Interviewer: What chemical problem does this site pose?

Designer: The target, a DUF4878 domain-containing protein from Cytophagales, presents helices, strands and loops on which hydrophobic side chains lie among charged ones. A binder has to cover the greasy parts without stranding a charge away from water.

Interviewer: The target sequence is: MKTLIIKTLISGLLMFSFPSFGQITPKSTAEKFFKEYQSLGVAKSIDNLYASNRWMEFSADAISGLKTQLDGLTLDFVGKFYGYELVKEKKIGENYLFLTCIGRYDRQPIRFDFEFYKPNNSWQIHSFSFDDKFGEDLK

The starting nanobody is: EVQLVESGGGLVQPGGSLTLSCAASGFTGNPPWAAWYRQAPGKKRELVAFIFGGGLTAYMDSVKGRFTISRDNAKNSVYLQMNSLRAEDTAVYYCAATYELNAPLSWGQGTLVTVSS

Structure prediction before any mutation:
């Protein structure tokens, strides 16, 4: 009786204790990036964004360039960062996804673009960029 | 490979003006981001001004109203107009830019600006 109850409780706990983090989504990845951008800074947030994609290790110099550029969006230059807003999502089939976010700064919004690729069952970051262009790209 | 060459540095009196130029070779087009940095002796390199491809410009507080960053895409060039120069503006000035997504940031070799009586 105790052994059967223990098995049942263990099964029930496992079903409710940890949702599968194989449900890491493009949106949750973008949200995590902006939280870390605020709490950990530019370098860590970019490193963590690319950490799960081993193929991006071959772009170390480009990643260093992104860190330098994004570091220029500090309080001294554009003011305080207040958060982000997801403003556009575009799919190409079921395995490629564009997310466009607005970062809200005192001076003006900055556009952030994330591209994600799902070669099999898991999403991975493919491209990350930011700029000040909103016109035709948000139609 | 993109190469950046700065020019226009020199010796100037306080209150004077200089125009720095940064010419790109090995690429033609509109850089999505370009900037000027400076490094005074014994100090860390610091961002002075930047310009995005969409036209956003920003400046460090100590140069606002005195310095203007601009670009001429037809000449593959970025400029820093420096007016009302002060002794504390003395530094080596570096141009930095990106020309391709996922490519390294390109840096110039620097041009010396000296503001002295």
């Amino acid at each position: 009786m105790k052994t059967l109850i223990i098995k049942t409780l263990i099964s029930g706990l496992l079903m409710f204790s940890f949702p599968s983090f194989g449900q890491i989504t493009p949106k949750s990845t973008a949200e995590k990036f902006f939280k870390e951008y605020q709490s950990l800074g530019v370098a860590k947030s970019i490193d963590n964004l690319y950490a799960s994609n081993r193929w991006m290790e071959f772009s170390a110099d480009a990643i260093s360039g992104l860190k330098t550029q994004l570091d220029g969006l500090t309080l001294d230059f554009v003011g305080k960062f207040y958060g982000y807003e997801l403003v556009k999502e575009k799919k190409i089939g079921e395995n490629y996804l564009f997310l466009t976010c607005i970062g809200r700064y005192d001076r003006q919004p900055i556009r952030f673009d994330f591209e994600f690729y799902k070669p099999n069952n898991s999403w991975q970051i493919h491209s990350f960029s930011f700029d000040d262009k909103f016109g035709e790209d948000l139609k | 490979e993109v190469q950046l060459v700065e020019s226009g540095g020199g010796l100037v009196q306080p209150g004077g003006s200089l125009t720095l130029s940064c010419a790109a070779s090995g690429f033609t087009g509109n850089p999505p981001w370009a900037a000027w940095y400076r490094q005074a002796p014994g100090k860390k390199r610091e961002l002075v001004a930047f310009i995005f491809g969409g036209g956003l410009t920003a400046y460090m507080d100590s140069v606002k109203g005195r310095f203007t960053i601009s670009r001429d895409n037809a000449k593959n060039s970025v400029y820093l107009q420096m007016n009302s120069l002060r002794a504390e503006d003395t530094a080596v000035y570096y141009c930095a830019a990106t020309y391709e997504l996922n490519a390294p940031l390109s840096w110039g070799q620097g041009t010396l600006v000296t503001v002295s009586s």

How should I read the results?

Designer: The structures and binding changes are computational predictions, not observations. Each trial is compared with the reference, the best design so far. Numbering is sequential along each chain, not an antibody scheme.

Interviewer: The first trial changes the binder's P to L at position 32 and L to Y at position 56. What happens?

Designer: P32 in CDR1 has no steady contact, while L56 in CDR2 rests against target R107, Q108 and D132, its backbone hydrogen-bonded to D132. Predicted affinity increases greatly, and both substitutions enter the reference. Y56 keeps the Q108 and D132 contacts, meets target V78 and hydrogen-bonds to the backbone of target F77. L32 only grazes target K133. Binder F52 gains target I110, although target R107 loses its backbone bond from binder T57 and now lies near binder K64, a like charge. The tyrosine's ring and hydroxyl plausibly help, but neither substitution is tested alone.

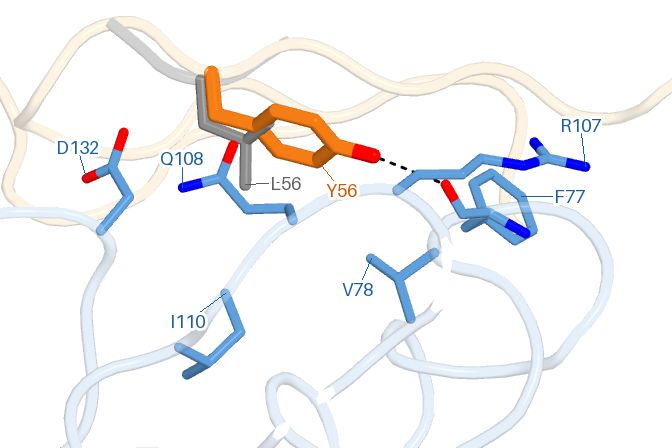
L to Y at position 56, with the old side chain gray, the new one orange, and target residues including F77, V78 and D132 blue. Here and below, any dashes link polar atoms that lie close in one sampled model; a bond that most other predictions lack is treated as absent in the text.

Interviewer: What about G to A at position 55 with Y to H at position 59?

Designer: Both are in CDR2, where the G55 backbone bonds to target D132 and Y59 brushes target D76 and F77. The pair is predicted to be strongly deleterious, and no reliable pose emerges. The loop may need glycine's flexibility, though either change could be responsible.

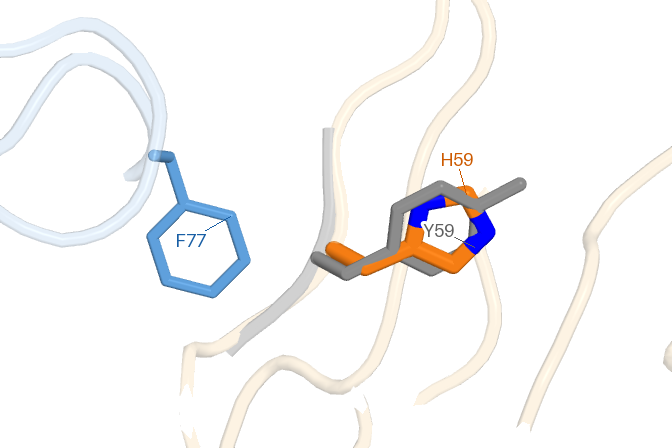
Y to H at position 59, overlaid on the reference pose beside target F77.

Interviewer: And A to V at position 103, in CDR3?

Designer: A103 makes only light contact with target A62. Valine is predicted to impair binding severely, leaving the binder's placement uncertain. Perhaps a branched side chain lacks room here or distorts the loop.

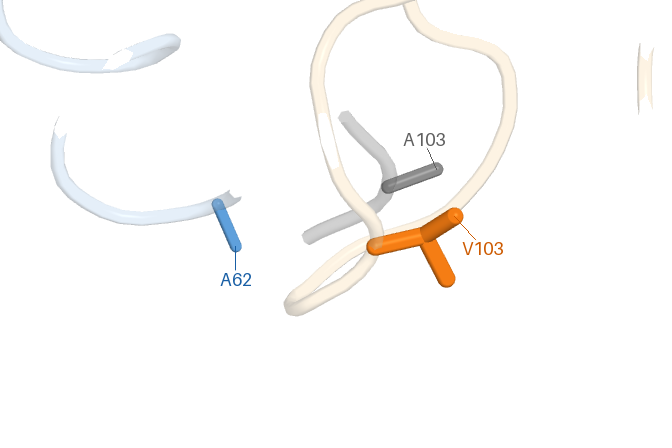
A to V at position 103, beside target A62.

Interviewer: How do W to Y at position 33 and N to G at position 102 fare together?

Designer: W33 in CDR1 lies against target Q69, and N102 in CDR3 hydrogen-bonds to target S127. The variant ranks far lower and has no dependable pose. A smaller ring and a missing amide could each cost contact, but their effects cannot be separated.

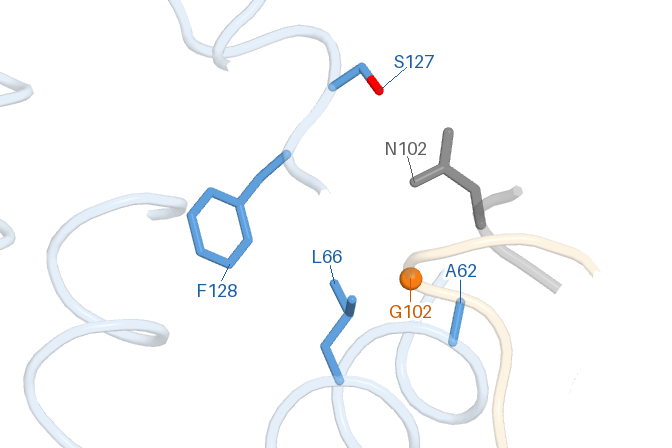
N to G at position 102, overlaid on the reference pose near target A62, L66, S127 and F128.

Interviewer: What does L to H at position 105 do?

Designer: This CDR3 leucine sits against target helix residue T68. Predicted affinity decreases sharply, with no trustworthy complex to inspect. A polar ring may be a poor replacement for nonpolar packing.

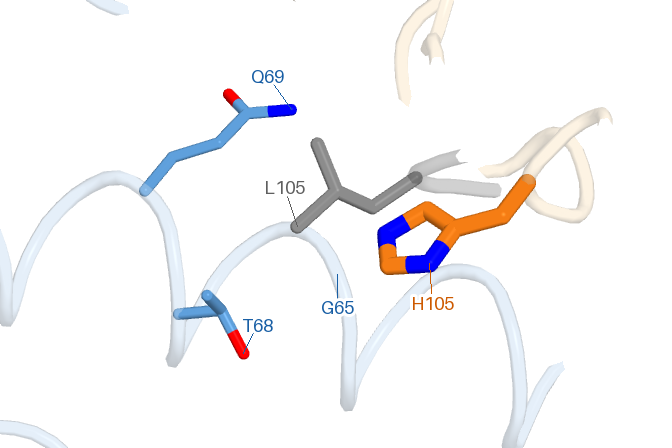
L to H at position 105, with target G65, T68 and Q69.

Interviewer: Next come G to H at position 55 and P to Y at position 104.

Designer: G55 has its backbone bond to target D132, and P104 in CDR3 leans on target D61. Together the substitutions are predicted to be very harmful, and the pose is unresolved. Glycine and proline both shape loops, so either loss might disturb the backbone.

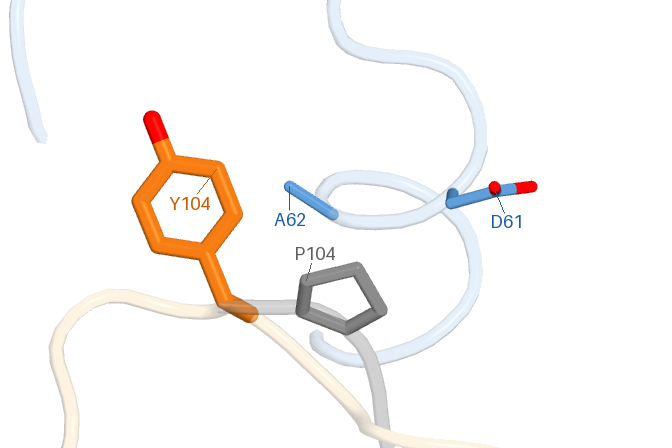
P to Y at position 104, near target D61 and A62.

Interviewer: What about Y to R at position 59?

Designer: Y59 lightly touches target D76 and F77. Arginine is predicted to improve binding and joins the reference. Its contacts remain just as light, but binder K64 no longer sits close to target R107. That relief, or attraction toward the acidic D76, may contribute, though no salt bridge appears.

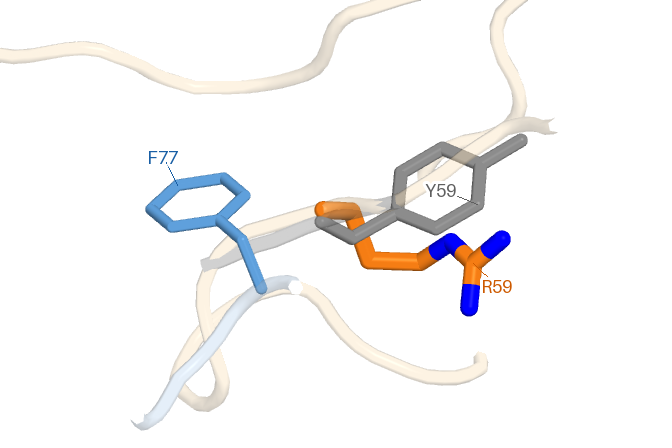
Y to R at position 59, beside target F77.

Interviewer: And G to Y at position 54 with L to I at position 101?

Designer: G54 in CDR2 bonds through its backbone to target D132, and L101 in CDR3 skims target S129. This variant ranks far lower. Y54 lies against target K133 without the D132 bond, I101 settles onto S129, and binder Y56 and T57 gain hydrogen bonds to target R107. The lost bond may outweigh these additions, but the pairing leaves the cause open.

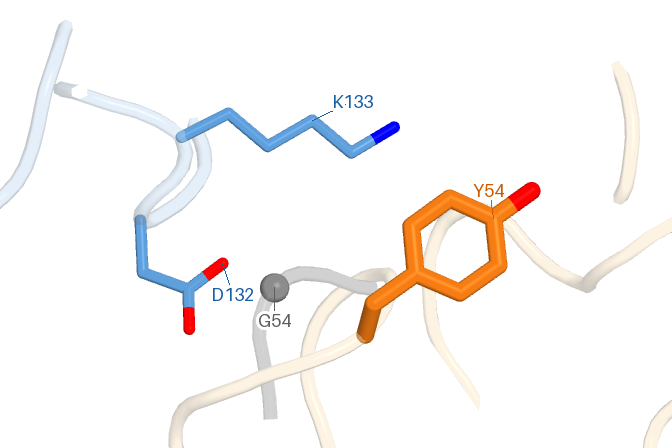
G to Y at position 54, with target D132 and K133.

Interviewer: How does N to D at position 102 turn out?

Designer: In this reference, N102 just brushes target Y50, A62, S127 and F128. Aspartate is predicted to be highly deleterious, even though it hydrogen-bonds to S127. One bond probably cannot repay the cost of drawing a charge partly out of water.

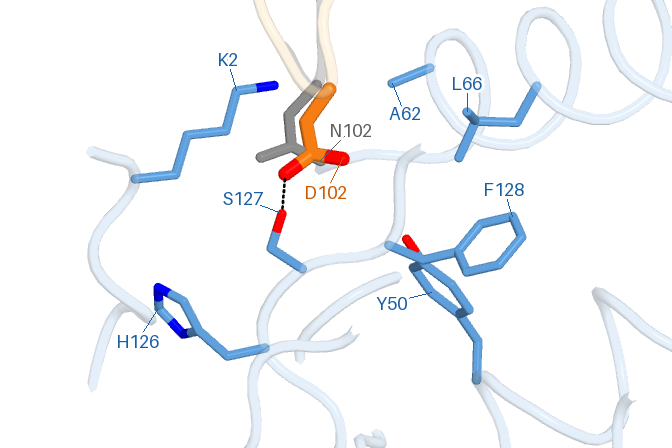
N to D at position 102, among target residues including Y50, A62, S127 and F128.

Interviewer: And F to Y at position 52?

Designer: F52 in CDR2 nestles among target L73, I110, F130, D131 and D132. Predicted affinity decreases steeply, and no convincing pose remains. Only a hydroxyl is added, which suggests that this largely hydrophobic pocket lacks room or a partner for it.

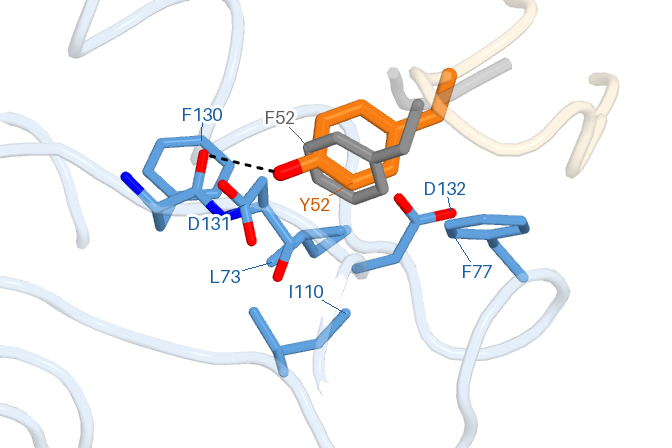
F to Y at position 52, with target residues including L73, I110 and F130.

Interviewer: What follows from Y to T at position 56 plus A to R at position 103?

Designer: Y56 hydrogen-bonds to target F77 and D132 and contacts V78 and Q108, while A103 grazes target A62. The combination is predicted to impair binding greatly and gives no reliable placement. Threonine lacks tyrosine's reach and arginine may crowd CDR3, so either could explain it.

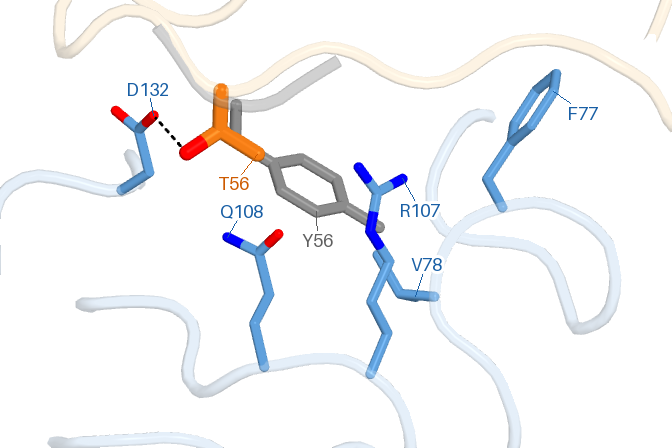
Y to T at position 56, with target F77, V78, R107, Q108 and D132.

Interviewer: What about L to K at position 101?

Designer: L101 has only a glancing contact with target S129. Lysine is predicted to be beneficial and is carried forward. It lies along S129 and forms a salt bridge with target strand residue E115. Its long chain probably supplies packing while delivering a positive charge to the acid.

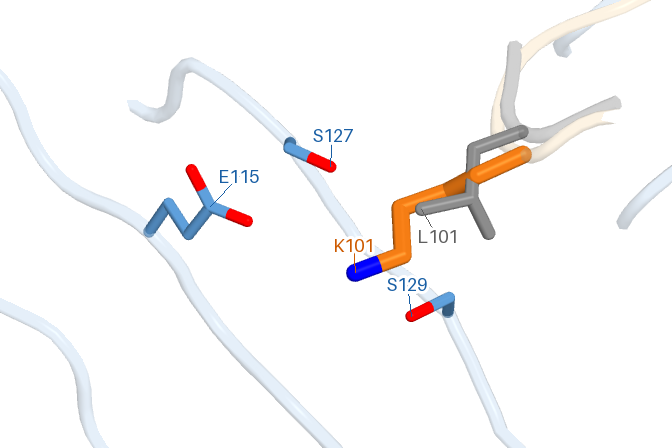
L to K at position 101, with target E115, S127 and S129.

Interviewer: How about R to F at position 59 with P to Y at position 104?

Designer: R59 skims target D76 and F77, and P104 rests on target D61. The pair ranks lower. Both new rings keep those contacts, and binder K64 gains a hydrogen bond to the backbone of D76, so the contacts do not explain the decline. Losing arginine's charge or proline's rigidity might.

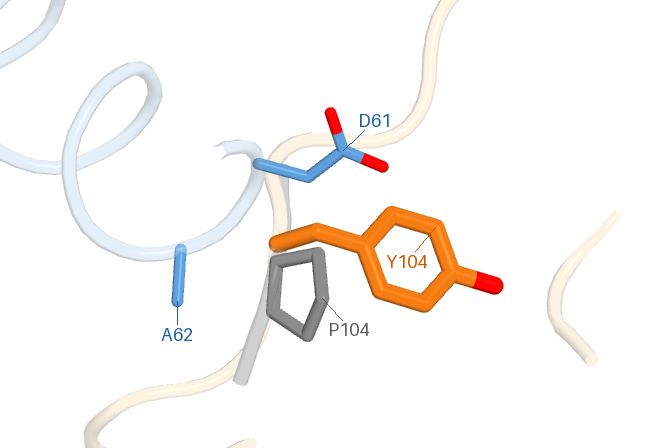
P to Y at position 104, beside target D61 and A62.

Interviewer: And F to R at position 52?

Designer: F52 still occupies the pocket around target L73, I110 and F130, with D131 and D132 alongside. Arginine is predicted to be very harmful, and the binder has no settled pose. Despite the nearby acids, placing a charge among hydrophobic residues is probably too costly.

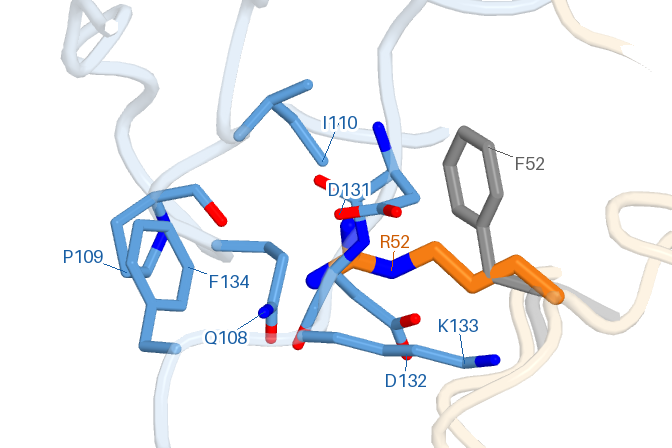
F to R at position 52, overlaid on the reference pose near target residues including I110, D131 and D132.

Interviewer: What does L to H at position 105 do in the current reference?

Designer: L105 still contacts target T68. Predicted affinity decreases, though less steeply than before. This time there is a pose, in which histidine touches target G65, T68 and Q69 and hydrogen-bonds to the G65 backbone. Those extra contacts may not compensate for stripping water from a polar ring.

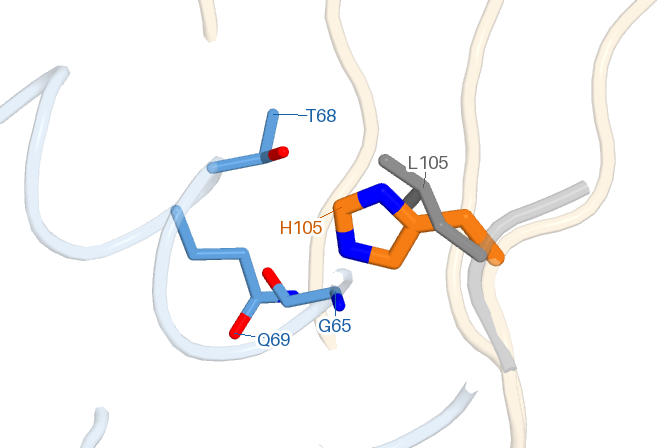
L to H at position 105, beside target G65, T68 and Q69.

Interviewer: And F to R at position 52 together with L to K at position 105?

Designer: F52 sits in the pocket around target I110, and L105 against target T68. The variant ranks far lower, without a credible pose. Both substitutions put charge where there was nonpolar packing, but arginine is predicted to be very harmful alone, so lysine's share is unknown.

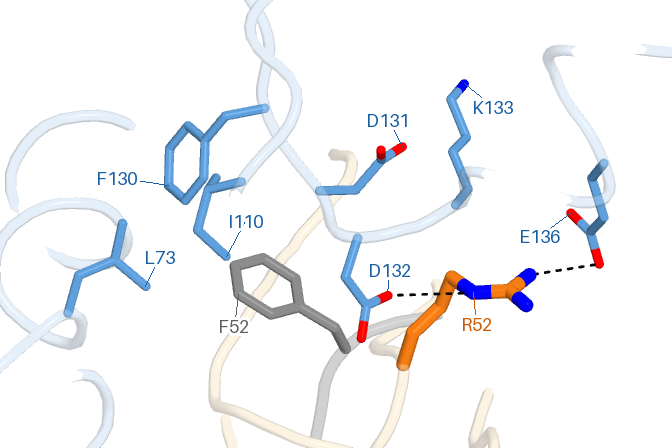
F to R at position 52, with target residues including L73, I110, F130 and D132.

Interviewer: Which design ranks highest overall?

Designer: The one carrying L32, Y56, R59 and K101, whose predicted affinity is far above that of the start and whose interface is modelled with confidence. Its sequence is: EVQLVESGGGLVQPGGSLTLSCAASGFTGNPLWAAWYRQAPGKKRELVAFIFGGGYTARMDSVKGRFTISRDNAKNSVYLQMNSLRAEDTAVYYCAATYEKNAPLSWGQGTLVTVSS

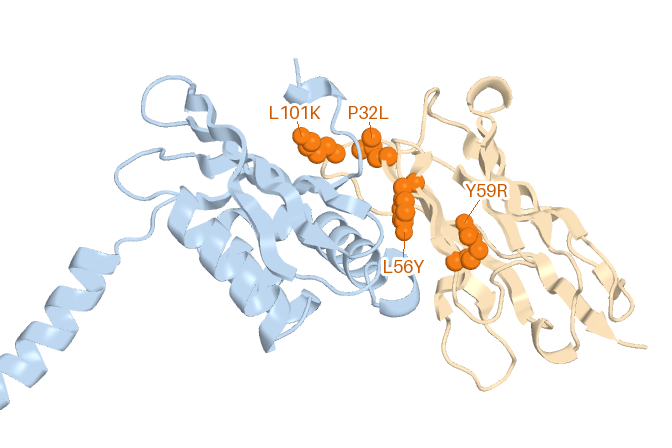
The final complex, with the target pale blue, the binder pale orange and side chains that differ from the start as orange spheres.

Interviewer: So what does this target want from a binder?

Designer: The predictions favor an interface centred on CDR2: phenylalanine at 52 in the hydrophobic pocket, glycines at 54 and 55 offering backbone bonds to target D132, and tyrosine at 56 reaching the backbone of target F77. Binder L47, F50, A58 and M60 also cover F77, W33 meets target Q69, and arginine is preferred at 59, near target D76.

In CDR3 they favor lysine at 101 opposite target E115, a neutral amide at 102, a small residue at 103 and leucine at 105. Proline stays at 104, although, as with positions 32, 33 and 54 to 56, the evidence comes only from paired substitutions.

They argue against polar or charged groups at 52, an acid at 102, added bulk at 103 and histidine at 105. An extra hydrogen bond does not by itself raise predicted affinity; the side chain also has to suit its surroundings.